# Nanobody variants against DoxX from Priestia

This site on DoxX from Priestia posed a mixed chemical problem. Its strands displayed aromatic and aliphatic side chains alongside acidic ones, with more glutamates on a neighboring loop and helix. A binder had to cover nonpolar surface while accommodating charged groups that are costly to take out of water.

Target sequence: MKYGEREFTLQLRNRINKIEQELRDVTMKLEQIYTPLFQKQNLDLFVKFEVTNGDHFDEGYESVVIIFINDDIEGDMLDFYNVVVWKCSRTFLGIPLSKKIFGSKVIGELVGESLSDIKVELETHLDDFLELPD

Starting nanobody (VHH) sequence: DVQLVESGGGLVQPGGSLRLSCAASGFTSSITAMGWFRQAPGKEREFIGAIYVSIEFTFYAVSEKGRFTISRDNSKNTLYLQMNSLRPEDTAVYYCAAGPGVRRGDGLHDYWGQGTLVTVSS

This is the structural model for those sequences.
């Protein structure tokens, strides 16, 4: 779901904050639940919710869920998975920019799935990894 | 159309330090993650660590914890690997990798550098 600067309201900020806080809680719980299961297979699991410093409506703000799975014995990276939650970027005619130029705009993009759909997706991803042969 | 160029490899004595660089150019706005891998003679390629670029969140292979540090210079689109307390078994070709990030893993394997040789020997 994309939002222009005219839509950067307190109501949108509050909606983003709620989703971010709930996903922070979900990722913490998933890491806690799944880490012992992965450790039985000698795998390191990280499930993190991370954000850039700054305001939700600042260019360059991003919040993301990250899953990282590493082979504890060989040190091999087995998985690197991410879900962008809210991201503000500067664009000109739909083209991302790193600098402010005349006619460019800040666009916010909110993840399209519901919180429950994201939770199921993350759980399914973790479950599928544990069930894969190897 | 992302290009990665590693530099900083060379000969170093055991216990020494070395800093590798990886300069990214081209369509770098597509890069979500960057990382370091290495391949020693006769061995499989090995993950060292990676960074999620926009928030500078770093991960390391557990086996490399404490000796190697990944950092990035946003102004130069350059990834670094600081290697300390080097041992002969660290001798390898070191590769930089980058990816656009995908919703389903493997966001680091789309682009690779040519590698830089590190030799740790007396």
């Amino acid at each position: 779901m994309k939002y222009g600067e005219r839509e950067f309201t307190l109501q949108l900020r509050n909606r983003i904050n709620k989703i971010e806080q709930e996903l922070r809680d979900v990722t913490m719980k998933l890491e806690q639940i799944y880490t012992p299961l992965f450790q039985k297979q000698n795998l390191d699991l990280f499930v993190k919710f991370e954000v850039t410093n700054g305001d939700h409506f600042d260019e360059g703000y991003e919040s993301v869920v990250i899953i990282f799975i590493n082979d504890d014995i060989e040190g091999d990276m087995l998985d690197f998975y991410n879900v962008v939650v809210w991201k503000c970027s500067r664009t000109f005619l739909g083209i991302p920019l790193s600098k402010k130029i005349f006619g460019s705009k800040v666009i916010g993009e909110l993840v399209g799935e519901s919180l429950s759909d994201i939770k199921v997706e993350l759980e399914t991803h973790l479950d599928d990894f544990l069930e894969l042969p190897d | 159309d992302v290009q990665l160029v590693e530099s900083g490899g060379g000969l170093v004595q055991p216990g020494g330090s070395l800093r590798l660089s990886c300069a990214a150019s081209g369509f770098t706005s597509s890069i979500t993650a960057m990382g370091w891998f290495r391949q020693a003679p006769g061995k499989e390629r090995e993950f060292i660590g990676a960074i999620y670029v926009s928030i500078e969140f770093t991960f390391y292979a557990v086996s490399e914890k404490g000796r190697f540090t990944i950092s990035r210079d946003n102004s130069k689109n350059t990834l670094y690997l600081q290697m300390n307390s080097l041992r002969p078994e660290d001798t390898a070709v070191y590769y930089c990798a980058a990816g656009p990030g995908v919703r389903r893993g493997d966001g680091l394997h789309d682009y690779w550098g040519q590698g830089t040789l590190v030799t740790v020997s007396s």

Every effect reported here came from a prediction model's assessment of the interface, so structures and outcomes alike were computed rather than measured. Residues were numbered sequentially along each chain, without an antibody numbering scheme.

## Round 1: Tyr52Leu

The Tyr52Leu variant was predicted to bind the target far worse than the starting design. In the binder's CDR2, Tyr52 had hydrogen-bonded to target Glu62 and lain against Glu62, Val64, Ile66, Phe80 and Asn82. The variant could not be placed reliably, so its contacts were unknown. Leucine lacks both the broad ring and the hydroxyl, which probably suited this partly nonpolar, partly acidic patch. The starting design remained the running best.

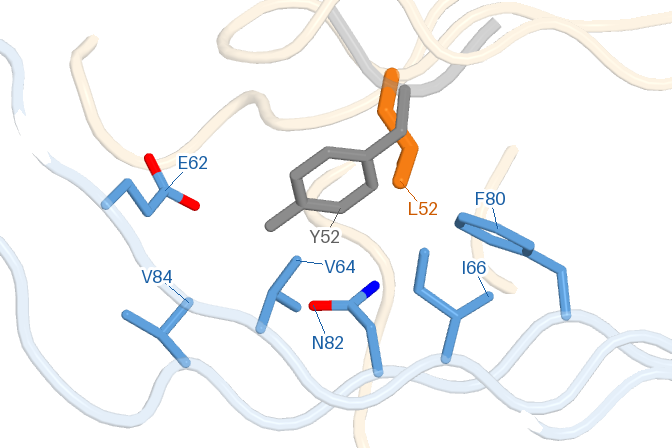
Tyr52Leu is shown with the old side chain in gray, the new one in orange, and target residues including Glu62, Ile66 and Phe80 in blue. These views use one predicted model apiece and draw its polar contacts as dashes; the text follows the consensus of the predictions, so the two can differ.

## Round 2: Phe59Val and Arg103Tyr

The model estimated that Phe59Val with Arg103Tyr greatly diminished binding. Phe59 in CDR2 had covered target Ile66, Phe68 and Phe80. Arg103 in CDR3 had rested on target Tyr81 and Val83 and formed salt bridges with Glu113 and Glu121. No trustworthy arrangement emerged for the variant, which was dropped. Lost nonpolar bulk, lost charge or both could have been responsible.

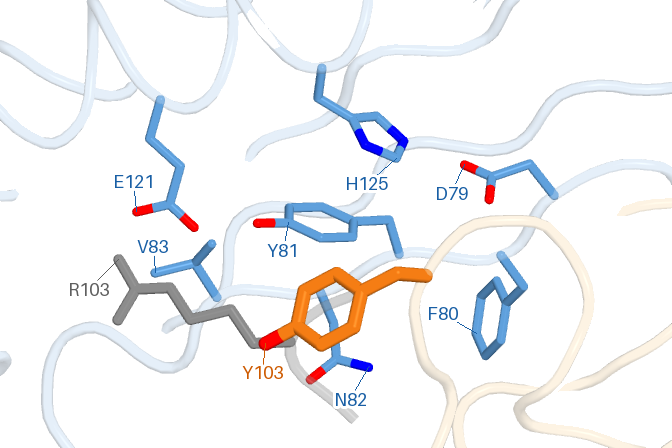
Arg103Tyr is shown near target Tyr81, Val83 and Glu121, with the variant laid onto the earlier design's pose.

## Round 3: Phe57Asn

Phe57Asn was computed to be unfavorable for binding. The CDR2 phenylalanine had spanned target Lys48 and Glu50, whereas asparagine reached only Glu50, touching it and forming a hydrogen bond. That bond apparently did not repay the surface given up by a shorter, uncharged side chain. Phe57 stayed.

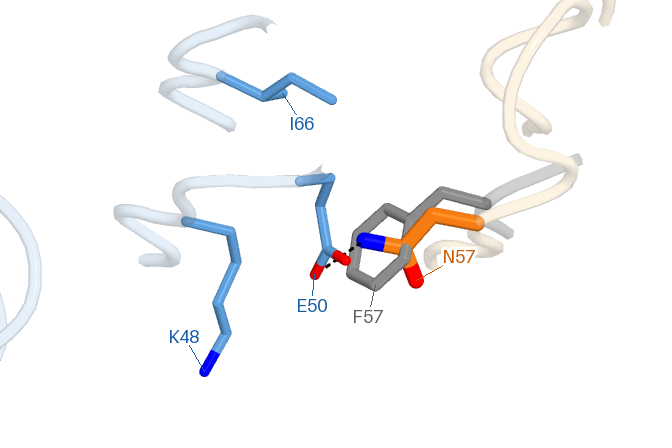
Phe57Asn is shown beside target Lys48, Glu50 and Ile66.

## Round 4: Ser54Phe

Built from the running best, the Ser54Phe variant was by far the weaker predicted binder. Ser54 in CDR2 had hydrogen-bonded to target Glu62, and the model found no convincing placement without it in this variant. Phenylalanine has no hydroxyl to offer a carboxylate and may also have crowded the site. It was not kept.

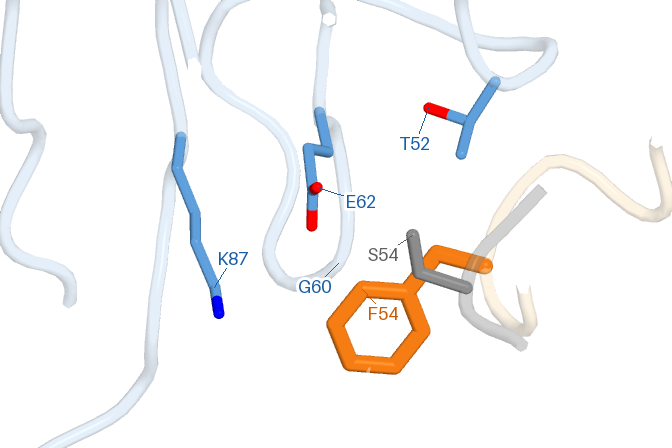
Ser54Phe is shown among target Thr52, Gly60, Glu62 and Lys87.

## Round 5: Phe57Tyr and His109Phe

With Phe57Tyr and His109Phe, predicted affinity was essentially neither gained nor lost. Tyr57 in CDR2 met target Lys48 and Glu50 as phenylalanine had, and Phe109 in CDR3 took over histidine's contact with target Met77. Exchanging one ring for another seemed to preserve both contacts, and the running best was unchanged.

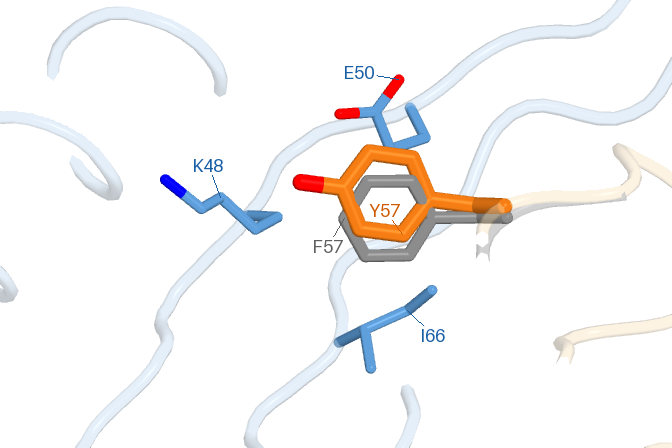
Phe57Tyr is shown with target Lys48, Glu50 and Ile66.

## Round 6: Val102Arg

The Val102Arg variant was predicted to bind the target better. Val102 in CDR3 had only grazed target Tyr81 and Asn82. Arginine formed a salt bridge with target Asp79, leaned on Tyr81 and made a main-chain hydrogen bond with the backbone of Phe80. Elsewhere, binder Tyr52 gained a hydrogen bond to target Asn82, and binder Phe57 lost touch with target Lys48. A long cationic side chain plausibly suited this acidic surface. The variant became the running best.

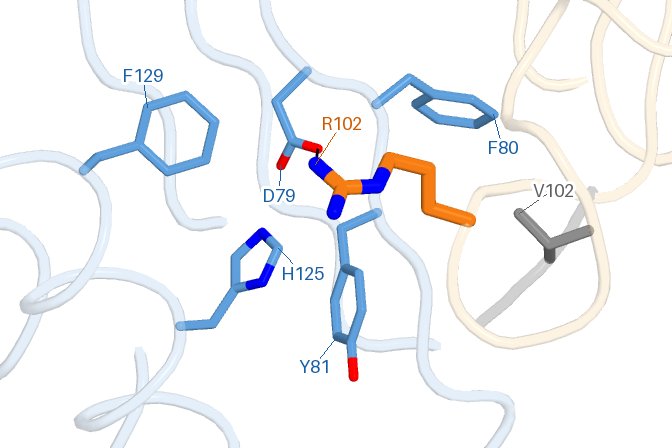
Val102Arg is shown near target Asp79, Phe80 and Tyr81.

## Round 7: Ile55Val

The model estimated that Ile55Val boosted binding. In CDR2, valine kept isoleucine's contacts with target Glu50 and Val51 and added Val64. The backbone of binder Ser54 gained a hydrogen bond to target Thr52, and binder Phe57 returned to target Lys48. The smaller branched side chain may have let the loop settle closer. Val55 was carried forward with Arg102.

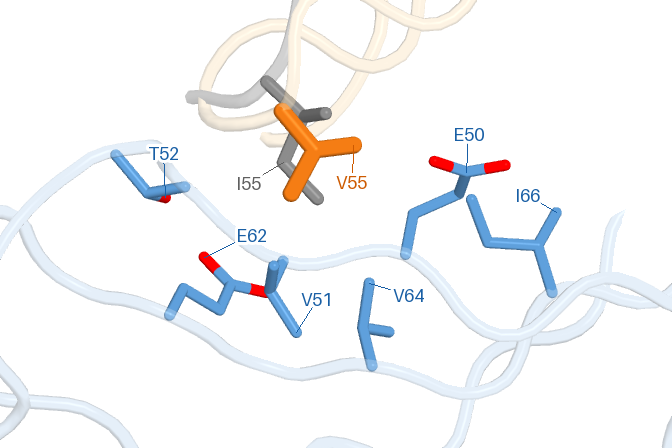
Ile55Val is shown against target Glu50, Val51, Thr52 and Val64.

## Round 8: Val55Ser and Leu108Phe

Together, Val55Ser and Leu108Phe were unfavorable for predicted binding. Ser55 in CDR2 retained target Glu50 but lost Val51 and Val64, while Phe108 in CDR3 kept target Met77 and added Phe80. Binder Phe59 exchanged target Phe80 for Phe46, and binder Tyr52 lost its packing against target Glu62 and its hydrogen bond to Asn82. Either the loss of nonpolar contact at position 55 or crowding by the new ring could have explained the result. Neither mutation was kept.

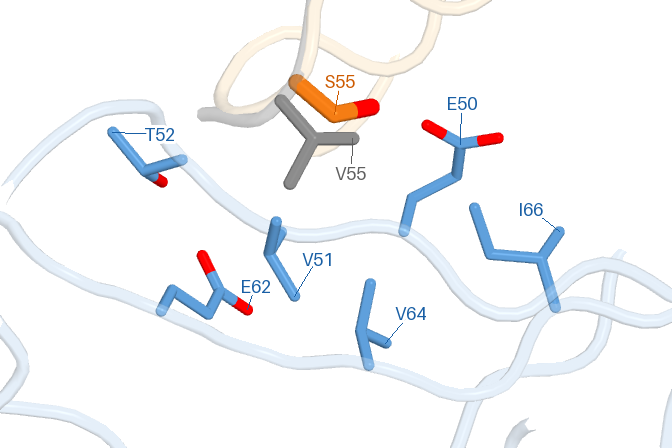
Val55Ser is shown with target Glu50, Val51 and Val64.

## Round 9: Arg102Tyr and Gly107Asp

Adding Arg102Tyr and Gly107Asp to the running best gave a weaker predicted binder. In this comparison, CDR3 Arg102 only skimmed target Phe80, Tyr81 and Asn82, so its earlier salt bridge was uncertain. Tyrosine hydrogen-bonded to target Asp79, lay against Phe80 and Tyr81, and bonded through its backbone to Asn82. Binder Gly107 had brushed target Phe80, but aspartate found no stable partner, and binder Tyr52 lost its hydrogen bond to target Asn82.

The added contacts at position 102 did not explain the decline. Replacing a flexible glycine with a negative charge near an acidic target may have contributed, but this was not tested alone. The pair was discarded.

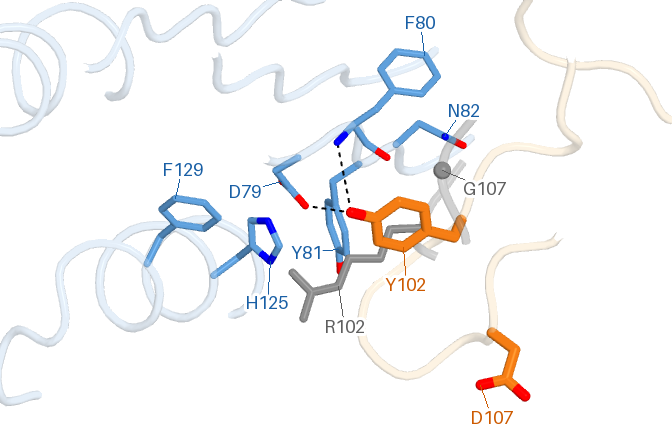
Arg102Tyr and Gly107Asp are shown near target Asp79, Phe80, Tyr81 and Asn82.

## Round 10: Ser54Gly and Arg103Leu

As a result of Ser54Gly and Arg103Leu, much predicted affinity was lost. Gly54 in CDR2 gave up the hydrogen bonds to target Glu62 and Thr52. Leu103 in CDR3 lost the salt bridges to target Glu113 and Glu121 and made only glancing contact with Phe80 through Val83. Binder Tyr52 also lost its bond to target Asn82. Both mutations removed partners for target carboxylates, a likely cause, although their shares could not be separated. The running best stood.

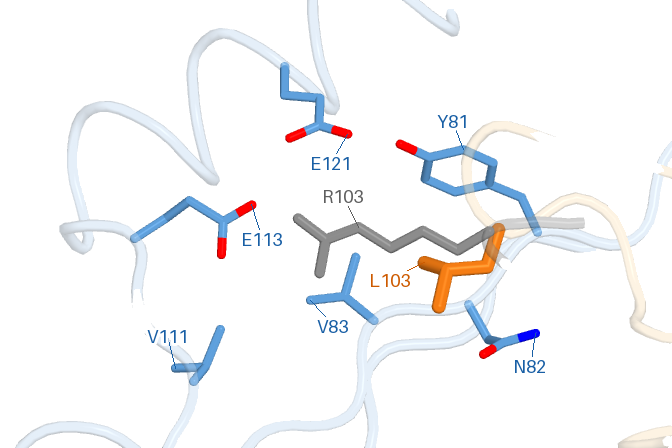
Arg103Leu is shown with target Val83, Glu113 and Glu121.

## Round 11: Arg102Asn

The Arg102Asn variant was expected to bind the target about the same. Where the CDR3 arginine had lightly touched target Phe80, Tyr81 and Asn82, asparagine hydrogen-bonded through its backbone to Asn82. Binder Phe59 also reached target Phe46. Positive charge therefore seemed dispensable at position 102, perhaps because backbone bonding could serve as well. Arg102 was retained.

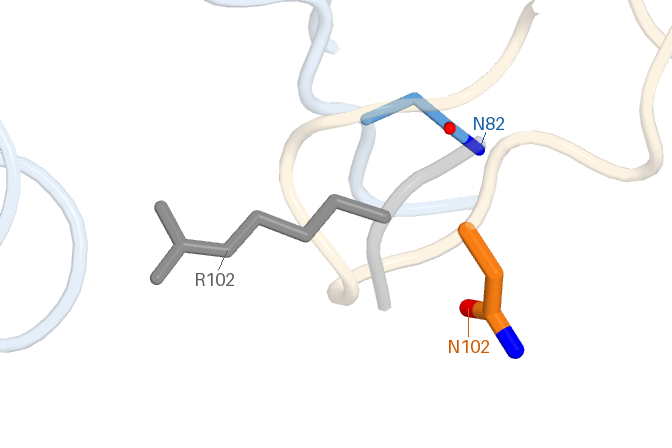
Arg102Asn is shown beside target Asn82, with the old binder laid onto the new pose.

## Round 12: Phe57Lys and His109Phe

The model estimated that Phe57Lys with His109Phe strengthened binding. Lys57 in CDR2 left target Lys48 but stayed against Glu50 and formed a salt bridge with it. Phe109 in CDR3 touched target Met77, as histidine had. Binder Val55 gained target Thr52 and binder Phe59 gained target Phe46, while hydrogen bonds from binder Tyr52 to target Asn82 and from the binder's Ser54 backbone to target Thr52 disappeared. The new charge pair was a plausible cause, though this round alone could not establish it. Both mutations entered the running best.

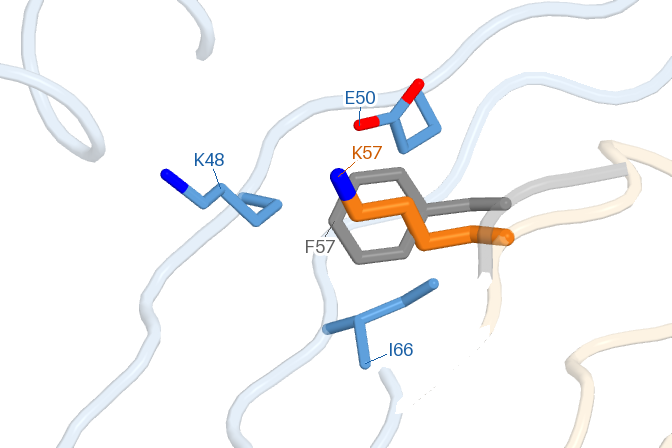
Phe57Lys is shown near target Lys48, Glu50 and Ile66.

## Round 13: Lys57Phe

Lys57Phe was unfavorable for modelled binding. The restored CDR2 ring covered target Lys48 and Glu50, but the salt bridge was gone, and binder Val55 lost target Thr52. New backbone hydrogen bonds, from framework Phe47 to target Gly75 and from binder Ser54 to target Thr52, evidently did not compensate. Because binder Phe109 stayed in place, this reversal isolated the advantage of lysine, probably its combination of reach and complementary charge. Lys57 remained.

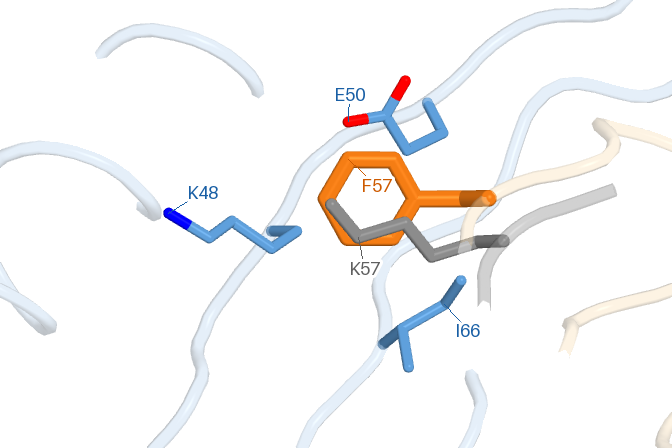
Lys57Phe is shown alongside target Lys48, Glu50 and Ile66.

## Round 14: Ser29Ile and Tyr52Arg

The variant carrying Ser29Ile and Tyr52Arg was a far weaker predicted binder than the running best. Ile29 in CDR1 firmed up a marginal contact with target Pro96. Arg52 in CDR2 formed a salt bridge with target Glu62, hydrogen-bonded to Asn82 and touched Ile66, but no longer covered Val64 or Phe80. Binder Arg102 also lost a backbone hydrogen bond to target Asn82. Read with round 1, this suggested that charge pairing could not replace the tyrosine ring, although Ile29 was not tested separately. Both were dropped.

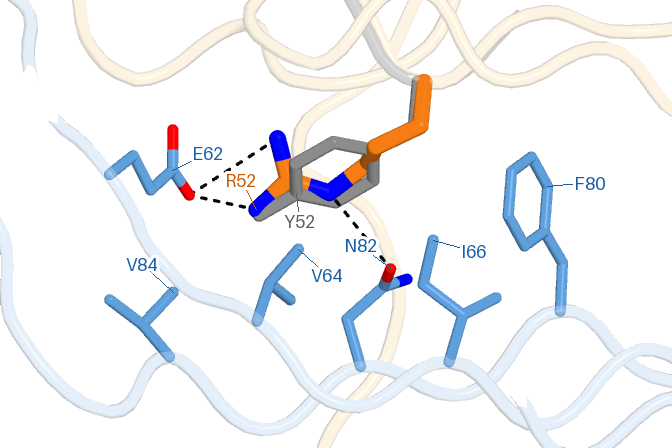
Tyr52Arg is shown among target Glu62, Val64, Ile66, Phe80 and Asn82.

## Round 15: Ser54Thr

As a result of Ser54Thr, computed affinity was essentially unchanged. Like serine, the CDR2 threonine touched target Glu62 and hydrogen-bonded to it. Framework Phe47 picked up target Asp76, and binder Val55 lost target Thr52. An extra methyl group seemed tolerable with the hydroxyl preserved. The running best kept Ser54.

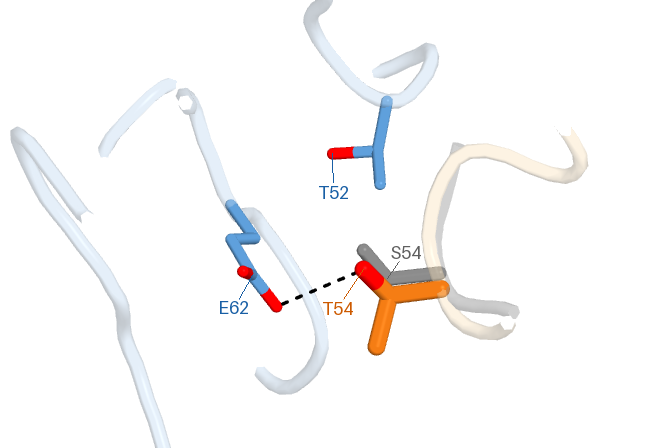
Ser54Thr is shown beside target Thr52 and Glu62.

## Round 16: Ser54Leu

The Ser54Leu variant was predicted to bind the target worse. Leucine in CDR2 still touched target Glu62 but could not hydrogen-bond to it. Nearby, binder Tyr52 lost its hydrogen bond to target Glu62 and its packing against Glu62 and Val64, while gaining a bond to Asn82. Nonpolar bulk at position 54 thus appeared to disturb its neighbor too, and the mutation was not kept.

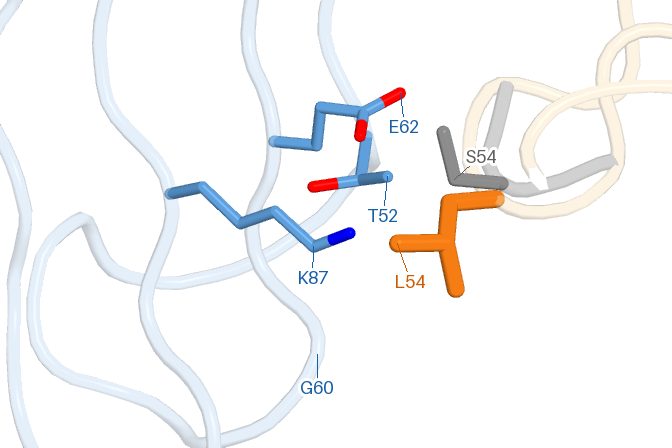
Ser54Leu is shown with target Thr52, Gly60, Glu62 and Lys87.

## The overall best and what the target favored

The overall best was the round 12 design, carrying Ile55Val, Phe57Lys, Val102Arg and His109Phe. It was predicted to bind far better than the start, and its interface was modelled with confidence.

Final sequence: DVQLVESGGGLVQPGGSLRLSCAASGFTSSITAMGWFRQAPGKEREFIGAIYVSVEKTFYAVSEKGRFTISRDNSKNTLYLQMNSLRPEDTAVYYCAAGPGRRRGDGLFDYWGQGTLVTVSS

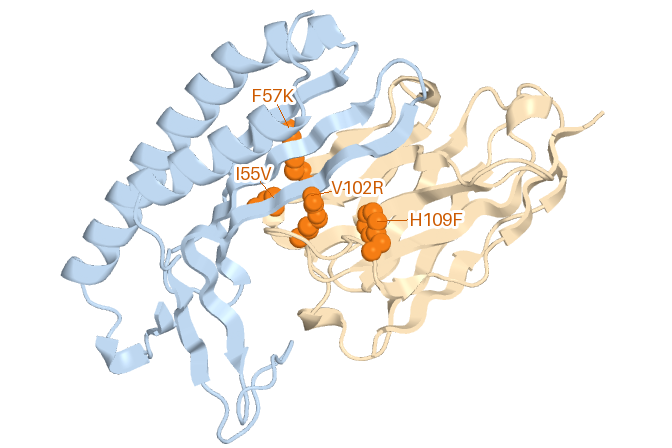
The whole final complex is shown with the target in pale blue, the binder in pale orange and the side chains that differ from the start as orange spheres.

The predictions favored nonpolar cover over the target's strands, with polar or cationic partners for its glutamates. In CDR2, that meant tyrosine at 52 and a small hydroxyl side chain at 54, both engaging target Glu62. Valine suited binder position 55, beside target Val51 and Val64, and lysine suited 57, opposite target Glu50.

Binder Phe59 over target Ile66, Phe68 and Phe80, and binder Arg103 between target Glu113 and Glu121, also appeared worth keeping, though each was changed only alongside another mutation. Binder position 102 accepted arginine or asparagine. Binder Phe47, Leu108 and Phe109 covered target Met77, with no separate benefit shown for Phe109 over histidine.

The predictions argued against replacing the binder's Tyr52, adding nonpolar bulk at 54 or shortening 57 to asparagine. Less directly, they disfavored serine at 55, loss of the positive charge at 103 and an acidic residue at 107.